# Substitutions in a nanobody designed against RecT

Target, recombinase RecT from *Arsenophonus* (possibly a single domain): MNTELQTMNNVYTNLQSVIMQQGIASLLPAQVTPEQFTRTAATALIENAELQKADKQSLVLALTRCAKDGLMPDGREAALVVRSTKVNNQFVKKAVYMPMVDGVIKRARQSGQVANIIAKVVYAQDEFE

Starting nanobody (numbered sequentially, as is the target): QVQLQESGGGLVQPGGSLRLSCAASGRTSPTQLRSWFRQAPGKEREFVAVASPILGFEFYADSVQGRFTVSRDDAKNTVYLQMNSLKPEDTAVYYCAIHVFDEDFPIDRYWGQGTQVTVSS

Computed backbone of the complex, before any changes:
């Protein structure tokens, strides 16, 4: 019988093999380590065990999209969820990456909209000072 | 605490086949990731194959893709490597590994002693 901690460690190593072998780790931005991303994703798979049984390519795609956006799949920046999708008149369980409100804000701040806001504040401070 | 014993190596002609076995004993779990590596003389140990028991993925090094198949028999606590269409370049000592998570050292492996595979005319 596996404990919760033992299950987490084994989910982690299994998921790490996917993240490394599918090149997902190389997509992460500098501020996100592969270890941190993998640990957070492993937690998501434990909290929603249906993700472990989802269509394999959909799981890879969901993780890839999450990694490319530089978001953590922690339920705050982004979530990994399972959706039943109709394929050839059969329902297939697919993993889906969903950016969340905190993730949308984080990406907006990183994409240059934050840089524009910072530039406007600098100009206002120069006028006032 | 974990012991791994590889077997099934030997001398085989090019184009031949071998099936390697890796029996595990000690404190093991069927959900632990197990993999195959190989090391040719004068070279570093390189990845060959892995099967994820939890997620159901199988991954192979490019050099063996389509020729090698990894499998497992949990009742015997054994993983296998079926090697077909063997080439002289496959000559190496083959090792199995069981992967563990360590918070201080994120991934560590327990290794077997290895089994020699020689592909020669």
């Amino acid at each position: 019988m596996n404990t919760e901690l033992q299950t987490m460690n084994n989910v982690y190593t299994n998921l790490q093999s996917v993240i490394m072998q599918q090149g997902i780790a190389s997509l992460l931005p500098a501020q996100v380590t592969p270890e941190q991303f993998t640990r957070t994703a492993a937690t998501a798979l434990i909290e929603n065990a249906e993700l472990q049984k989802a269509d394999k390519q959909s799981l890879v795609l969901a993780l890839t999209r999450c990694a490319k956006d530089g978001l953590m799949p922690d339920g705050r920046e982004a979530a990994l969820v399972v959706r039943s999708t109709k394929v050839n008149n059969q329902f297939v369980k697919k993993a889906v990456y969903m950016p969340m409100v905190d993730g949308v804000i984080k990406r907006a701040r990183q994409s240059g909209q934050v840089a524009n806001i910072i530039a406007k504040v600098v100009y206002a401070q120069d006028e006032f000072e | 605490q974990v012991q791994l014993q590889e077997s099934g190596g030997g001398l085989v002609q090019p184009g031949g086949s071998l099936r390697l076995s890796c029996a595990a004993s000690g404190r093991t779990s069927p959900t632990q990731l197990r993999s195959w590596f190989r090391q040719a003389p004068g070279k570093e140990r390189e990845f060959v194959a892995v099967a994820s028991p939890i997620l159901g993925f199988e991954f192979y090094a490019d050099s063996v893709q389509g020729r090698f198949t990894v499998s497992r028999d949990d009742a015997k606590n054994t993983v296998y490597l079926q090697m077909n269409s063997l080439k002289p370049e496959d000559t190496a000592v083959y090792y199995c590994a069981i992967h563990v998570f360590d918070e201080d050292f994120p991934i560590d492996r327990y290794w077997g002693q290895g089994t020699q595979v020689t592909v020669s005319s």

All structures and outcomes described here were computed; none was measured.

## 1. Position 57

With leucine in place of Phe57 in CDR2, the variant scored far below the template (the best design so far, here the starting nanobody). No reliable pose was obtained. Phe57 had rested against target Val18, Lys56 and Val60, a largely nonpolar surface that a broad ring probably covered better than leucine could.

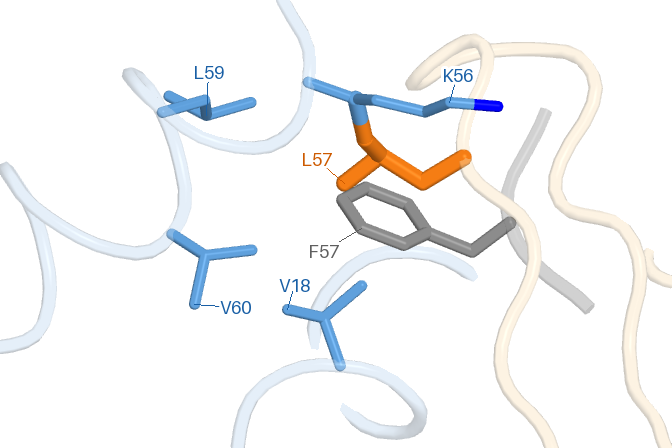
Leucine in place of Phe57, with the old side chain gray, the new one orange and target Val18, Lys56, Leu59 and Val60 blue. Each close-up shows one of several predicted models, with close polar atoms joined by dashes; the description keeps to bonds found in a majority of the models.

## 2. Positions 31 and 57

Aspartate in place of Thr31 in CDR1, together with leucine in place of Phe57, sharply lowered predicted affinity. Thr31 had hydrogen-bonded to target Asn10 and, through its backbone, Asn14. The variant could not be placed reliably, but Leu57 alone had already caused that, so the aspartate's effect remained unknown.

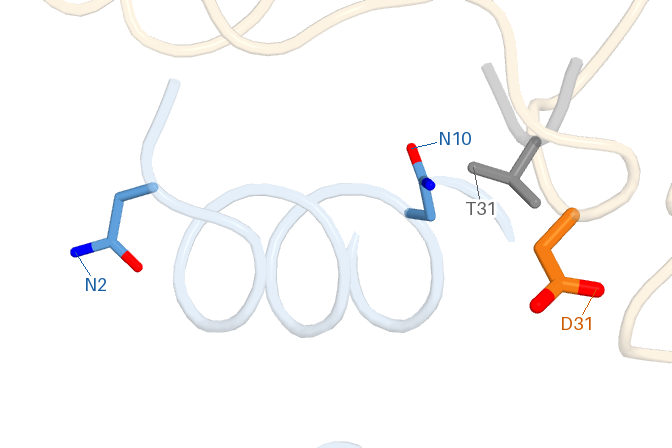
Aspartate in place of Thr31, near target Asn2 and Asn10.

## 3. Positions 54 and 55

The modelled interface deteriorated severely with phenylalanine in place of both Ile54 and Leu55. These CDR2 residues had both touched target Asn14 and Gln52, with Ile54 also reaching Asn10 and Val11, and Leu55 reaching Leu15. Adjacent rings may have crowded the site, although no dependable pose was available to show it.

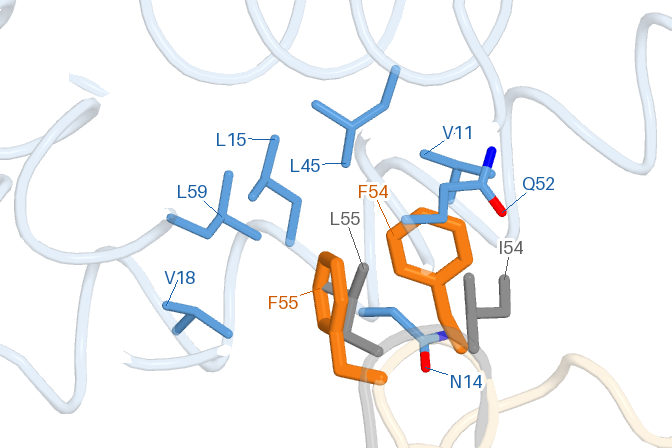
Phenylalanines in place of Ile54 and Leu55, overlaid on the template pose near target Val11, Asn14 and Leu15.

## 4. Positions 99 and 107

A CDR3 variant with tyrosine in place of His99 and valine in place of Ile107 scored far below the template. His99 had lain against target Thr13, and Ile107 against Tyr12, Thr13 and Gln16. One side chain grew and the other shrank, and the uncertain pose left their effects unresolved.

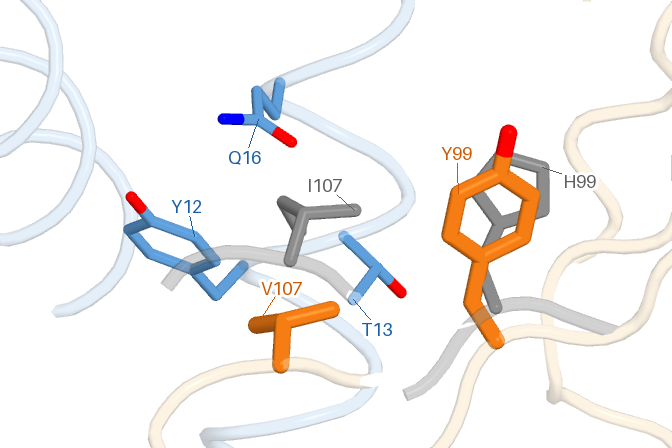
Tyrosine in place of His99 and valine in place of Ile107, overlaid on the template pose near target Tyr12, Thr13 and Gln16.

## 5. Positions 29 and 59

Predicted affinity fell steeply with glutamate in place of Ser29 and tyrosine in place of Phe59. In CDR1, Ser29 had only grazed target Asn10; in CDR2, Phe59 had met target Val18, Gln21 and Gln22. No credible pose emerged to implicate either the added charge or the ring hydroxyl.

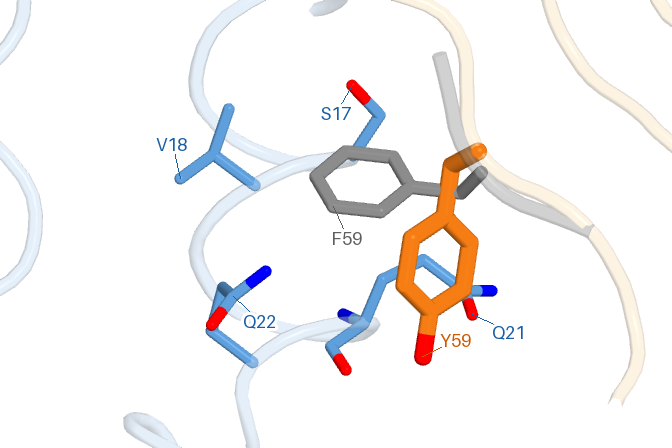
Tyrosine in place of Phe59, overlaid on the template pose near target Val18, Gln21 and Gln22.

## 6. Position 99

Leucine in place of His99 caused the modelled interface to deteriorate greatly, leaving no reliable pose. The histidine's modest contact with target Thr13 hardly explained this. Its polar ring may have suited the neighbourhood or supported the shape of CDR3.

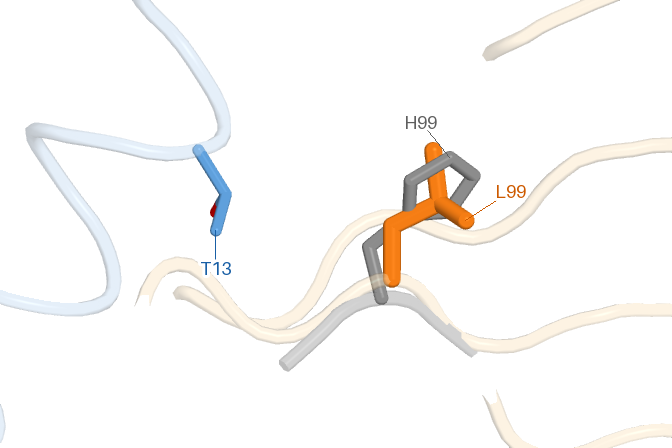
Leucine in place of His99, overlaid on the template pose beside target Thr13.

## 7. Positions 29 and 31

With valine in place of Ser29 and leucine in place of Thr31, the variant scored far below the template. Its position on the target was uncertain. Both substitutions removed hydroxyls near target Asn10, including the one hydrogen-bonded to it from Thr31, and this polar spot may have accommodated the hydrophobic pair poorly.

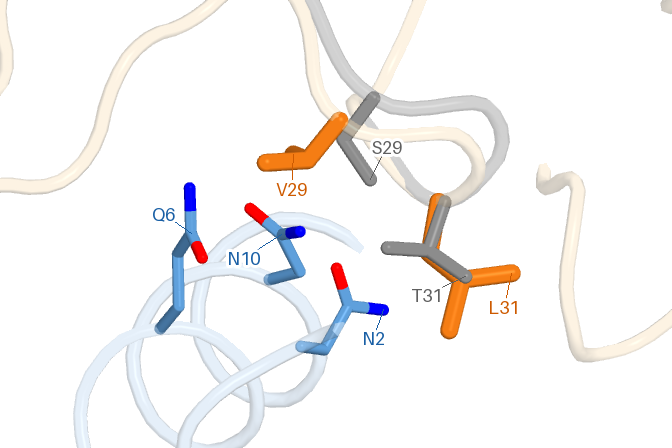
Valine in place of Ser29 and leucine in place of Thr31, overlaid on the template pose near target Gln6 and Asn10.

## 8. Positions 52 and 54

Histidine in place of Ser52 and leucine in place of Ile54 produced a large fall in predicted affinity. Both original CDR2 residues had hydrogen-bonded to target Asn14, Ile54 through its backbone. A rigid ring or altered branching could have disturbed that fit, but no trustworthy pose distinguished these possibilities.

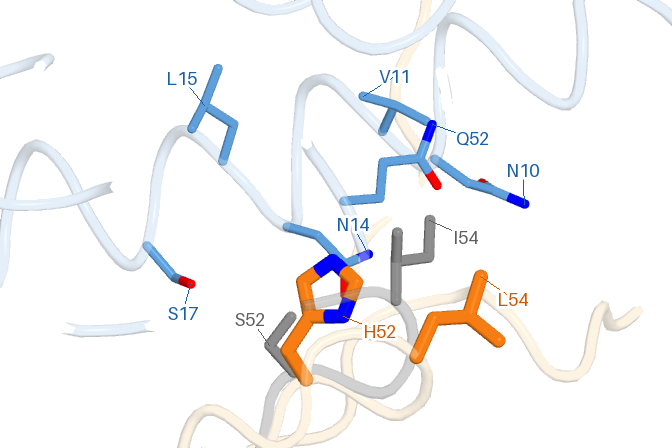
Histidine in place of Ser52 and leucine in place of Ile54, overlaid on the template pose around target Asn14.

## 9. Positions 33 and 55

Given lysine in place of Leu33 and glutamate in place of Leu55, the modelled interface deteriorated drastically. Leu33 in CDR1 had covered target Thr13, Asn14 and Ser17, while Leu55 had reached target Leu15. Burying charges against these uncharged residues was probably costly, though the pose was too uncertain to confirm this.

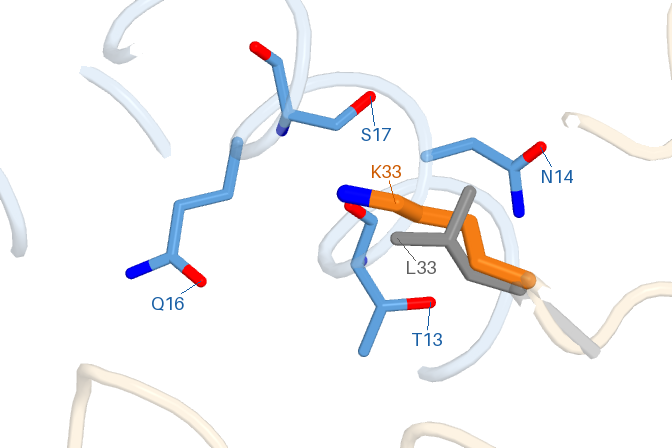
Lysine in place of Leu33, overlaid on the template pose near target Thr13, Asn14 and Ser17.

## 10. Positions 59 and 107

The variant with tryptophan in place of Phe59 and valine in place of Ile107 scored far below the template. Val107 preserved the isoleucine's contacts, whereas Trp59 kept target Val18 but lost Gln21 and Gln22. Binder Leu33 and Pro53 also lost contact with target Thr13 and Asn14, respectively. The larger ring may have fitted poorly, but it was not tested alone.

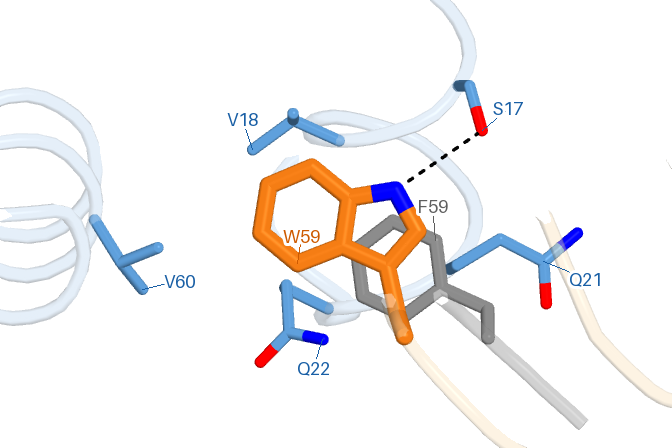
Tryptophan in place of Phe59, near target Val18, Gln21 and Gln22.

## 11. Positions 33 and 101

Predicted affinity rose with valine in place of Leu33 and proline in place of Phe101, and this variant became the template. Val33 retained target Thr13 and Asn14 but lost Ser17; Pro101 in CDR3 retained target Asn9 but lost Tyr12. Binder Ser52 gained a hydrogen bond to the backbone of target Asn14. The smaller side chains may have allowed closer seating, although neither could be credited separately.

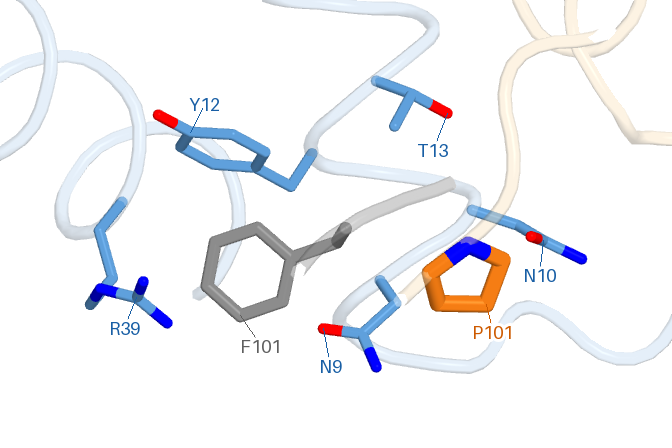
Proline in place of Phe101, near target Asn9, Tyr12 and Thr13.

## 12. Position 99

On the new template, leucine in place of His99 made the modelled interface deteriorate severely. The histidine had again touched target Thr13, and the variant again lacked a reliable pose. The repetition suggested a role for histidine that hydrophobic bulk could not fill.

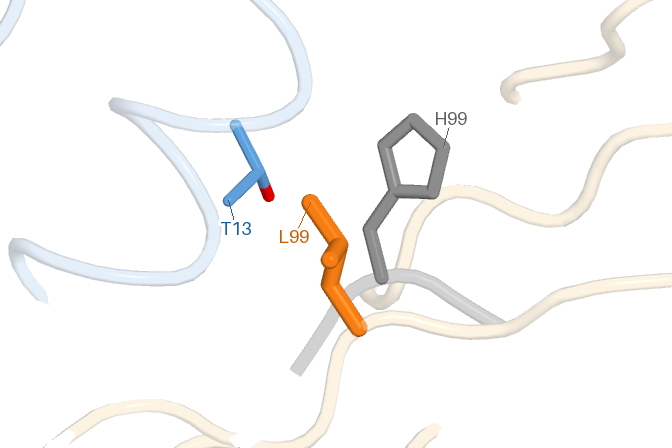
Leucine in place of His99, overlaid on the template pose next to target Thr13.

## 13. Positions 52 and 55

With leucine in place of Ser52 and phenylalanine in place of Leu55, the modelled interface improved, and both were carried forward. Leu52 gave up the serine's hydrogen bonds but lay against target Asn14 and Ser17. Phe55 kept the leucine's contacts and added target Val18, Leu45 and Leu59, so greater hydrophobic burial plausibly outweighed the lost bonds. The backbone hydrogen bond to target Lys56 moved from binder Gly56 to Glu58. Since Phe55 was tolerated here, variant 3 may have suffered from Phe54 or from the pairing.

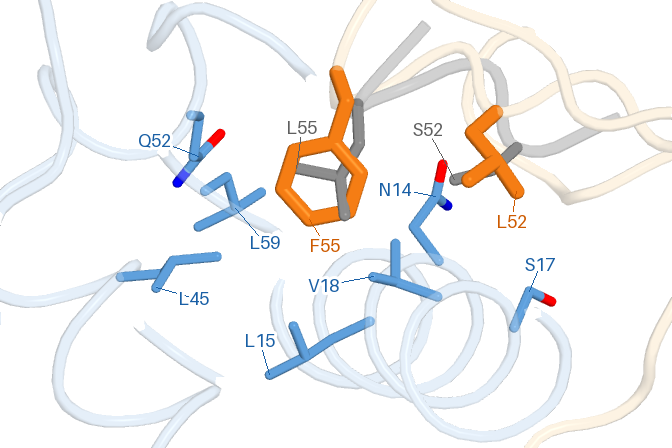
Leucine in place of Ser52 and phenylalanine in place of Leu55, near target Asn14, Val18, Leu45 and Leu59.

## 14. Position 33

Proline in place of Val33 scored above the template and was adopted. It touched target Thr13 and Asn14, as valine had. Elsewhere, binder Phe59 gained target Val60 and binder Phe105 gained target Ile19 and Thr38, while Ser29 and Pro101 lost contacts with target Asn10 and Thr13, respectively. Proline's restricted backbone may have helped indirectly by positioning the loops.

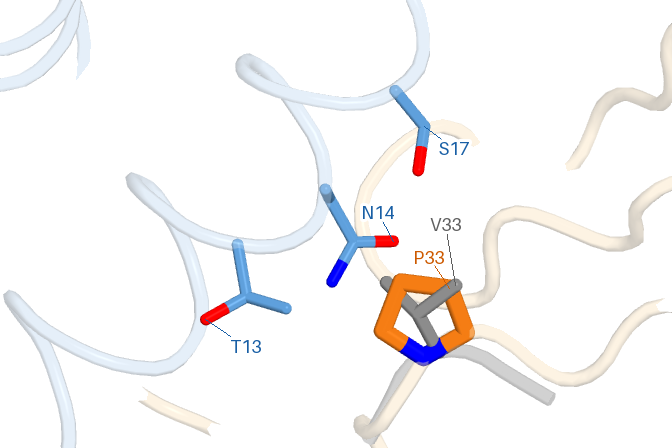
Proline in place of Val33, near target Thr13, Asn14 and Ser17.

## 15. Positions 55 and 105

Methionine in place of Phe55 and leucine in place of Phe105 lowered predicted affinity greatly. Met55 lost target Val18, Gln52 and Leu59. Phe105 in CDR3 had spanned target Gln16, Ile19, Met20, Pro34, Glu35 and Thr38, whereas Leu105 merely brushed Gln16. Backbone hydrogen bonds from CDR3 to target Tyr12, Gln16 and Glu35 also disappeared. Both sites appeared to favor broad aromatic rings, though their shares of the loss were unknown.

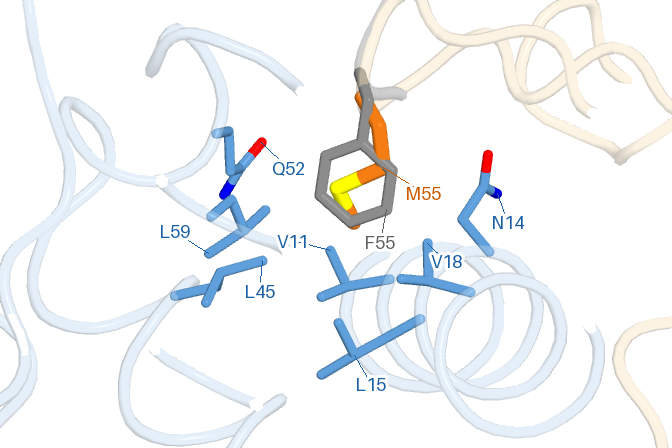
Methionine in place of Phe55, near target Leu15, Val18, Leu45 and Leu59.

## 16. Positions 29 and 31

The modelled interface deteriorated with phenylalanine in place of Ser29 and proline in place of Thr31. Phe29 found no stable partner, and Pro31 kept the backbone hydrogen bond to target Asn14 but lost the bond to Asn10. Binder Gln32 formed new hydrogen bonds to target Asn10 and Thr13, which apparently did not offset this and the loss of CDR2 contacts with target Ser17, Val18 and Gln21.

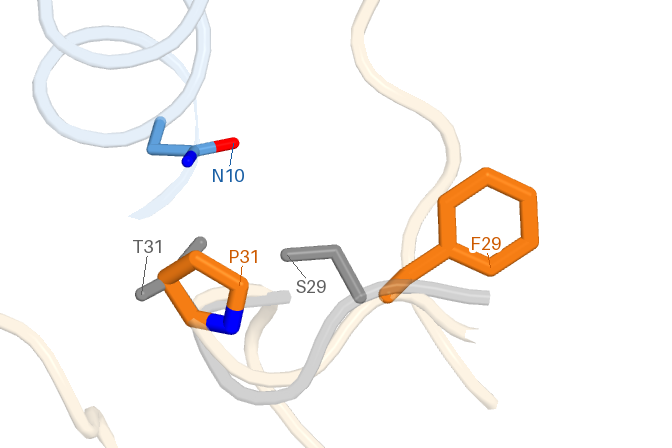
Phenylalanine in place of Ser29 and proline in place of Thr31, near target Asn10.

## 17. Positions 31 and 33

Valine in place of Thr31, combined with glycine in place of Pro33, scored below the template. Valine resembled threonine in shape but could not make its hydrogen bond to target Asn10. Gly33 lost target Thr13 and scarcely reached Asn14, while other loops lost contacts with target Tyr12, Ile19 and Gln21. The missing hydroxyl, reduced packing and added flexibility could each have contributed.

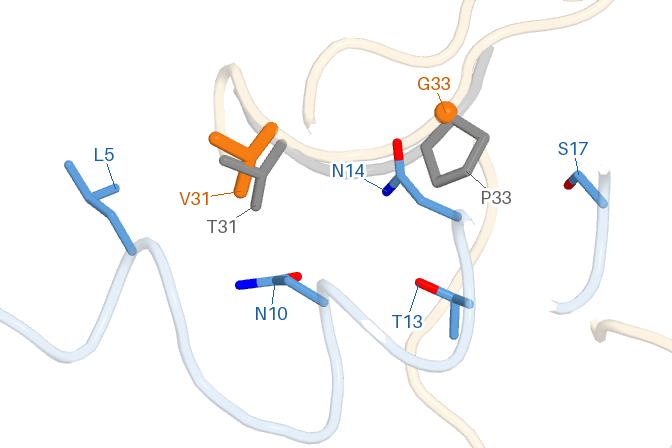
Valine in place of Thr31 and glycine in place of Pro33, near target Asn10, Thr13 and Asn14.

## 18. Positions 54 and 57

Predicted affinity fell sharply with phenylalanine in place of Ile54 and leucine in place of Phe57. Despite its size, Phe54 lost target Asn10 and Gln52, while Leu57 kept target Lys56 but lost Val18 and Leu59. Binder Glu58 also lost its backbone hydrogen bond to target Lys56. These losses suggested a poorer CDR2 fit, consistent with variants 1 and 3.

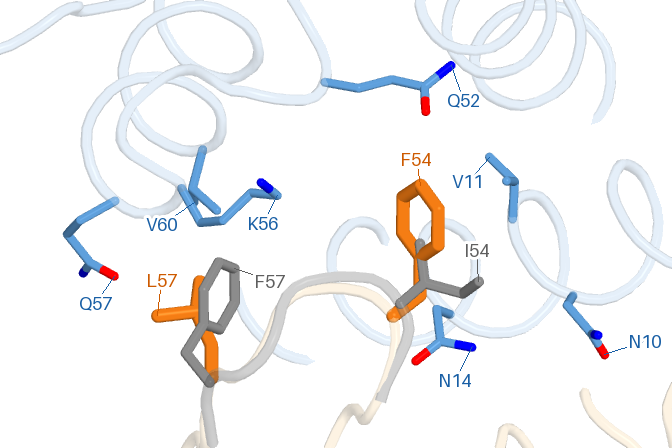
Phenylalanine in place of Ile54 and leucine in place of Phe57, near target Val11, Asn14, Gln52 and Lys56.

## Best design and the target's preferences

Variant 14, carrying Pro33, Leu52, Phe55 and Pro101, was the best overall and scored far above the starting nanobody, with a confidently predicted interface.

Final sequence: QVQLQESGGGLVQPGGSLRLSCAASGRTSPTQPRSWFRQAPGKEREFVAVALPIFGFEFYADSVQGRFTVSRDDAKNTVYLQMNSLKPEDTAVYYCAIHVPDEDFPIDRYWGQGTQVTVSS

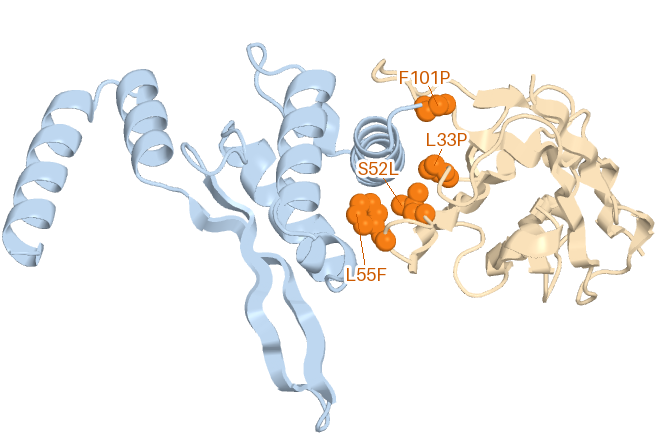
The final complex, with the target pale blue, the binder pale orange and side chains differing from the start as orange spheres.

The predictions favored phenylalanines at binder positions 55, 57 and 59, over the hydrophobic target surface of Leu15, Val18, Leu45, Leu59 and Val60, and at position 105, against target Ile19 and Met20. Along the target helix bearing Asn10 to Ser17, they favored a hydroxyl at binder position 31, a compact proline at 33, aliphatic Leu52 and Ile54, and polar His99, which ultimately hydrogen-bonded to target Ser17. Binder Glu103 added a salt bridge to target Arg39, although this position was never varied.

The clearest substitutions to avoid were leucine at binder positions 57 and 99. The predictions also disfavored charges at 33 and 55, glycine at 33, loss of the hydroxyl at 31, nonaromatic residues at 55 and 105, and added bulk at 54 or 59, though that evidence came only from paired substitutions.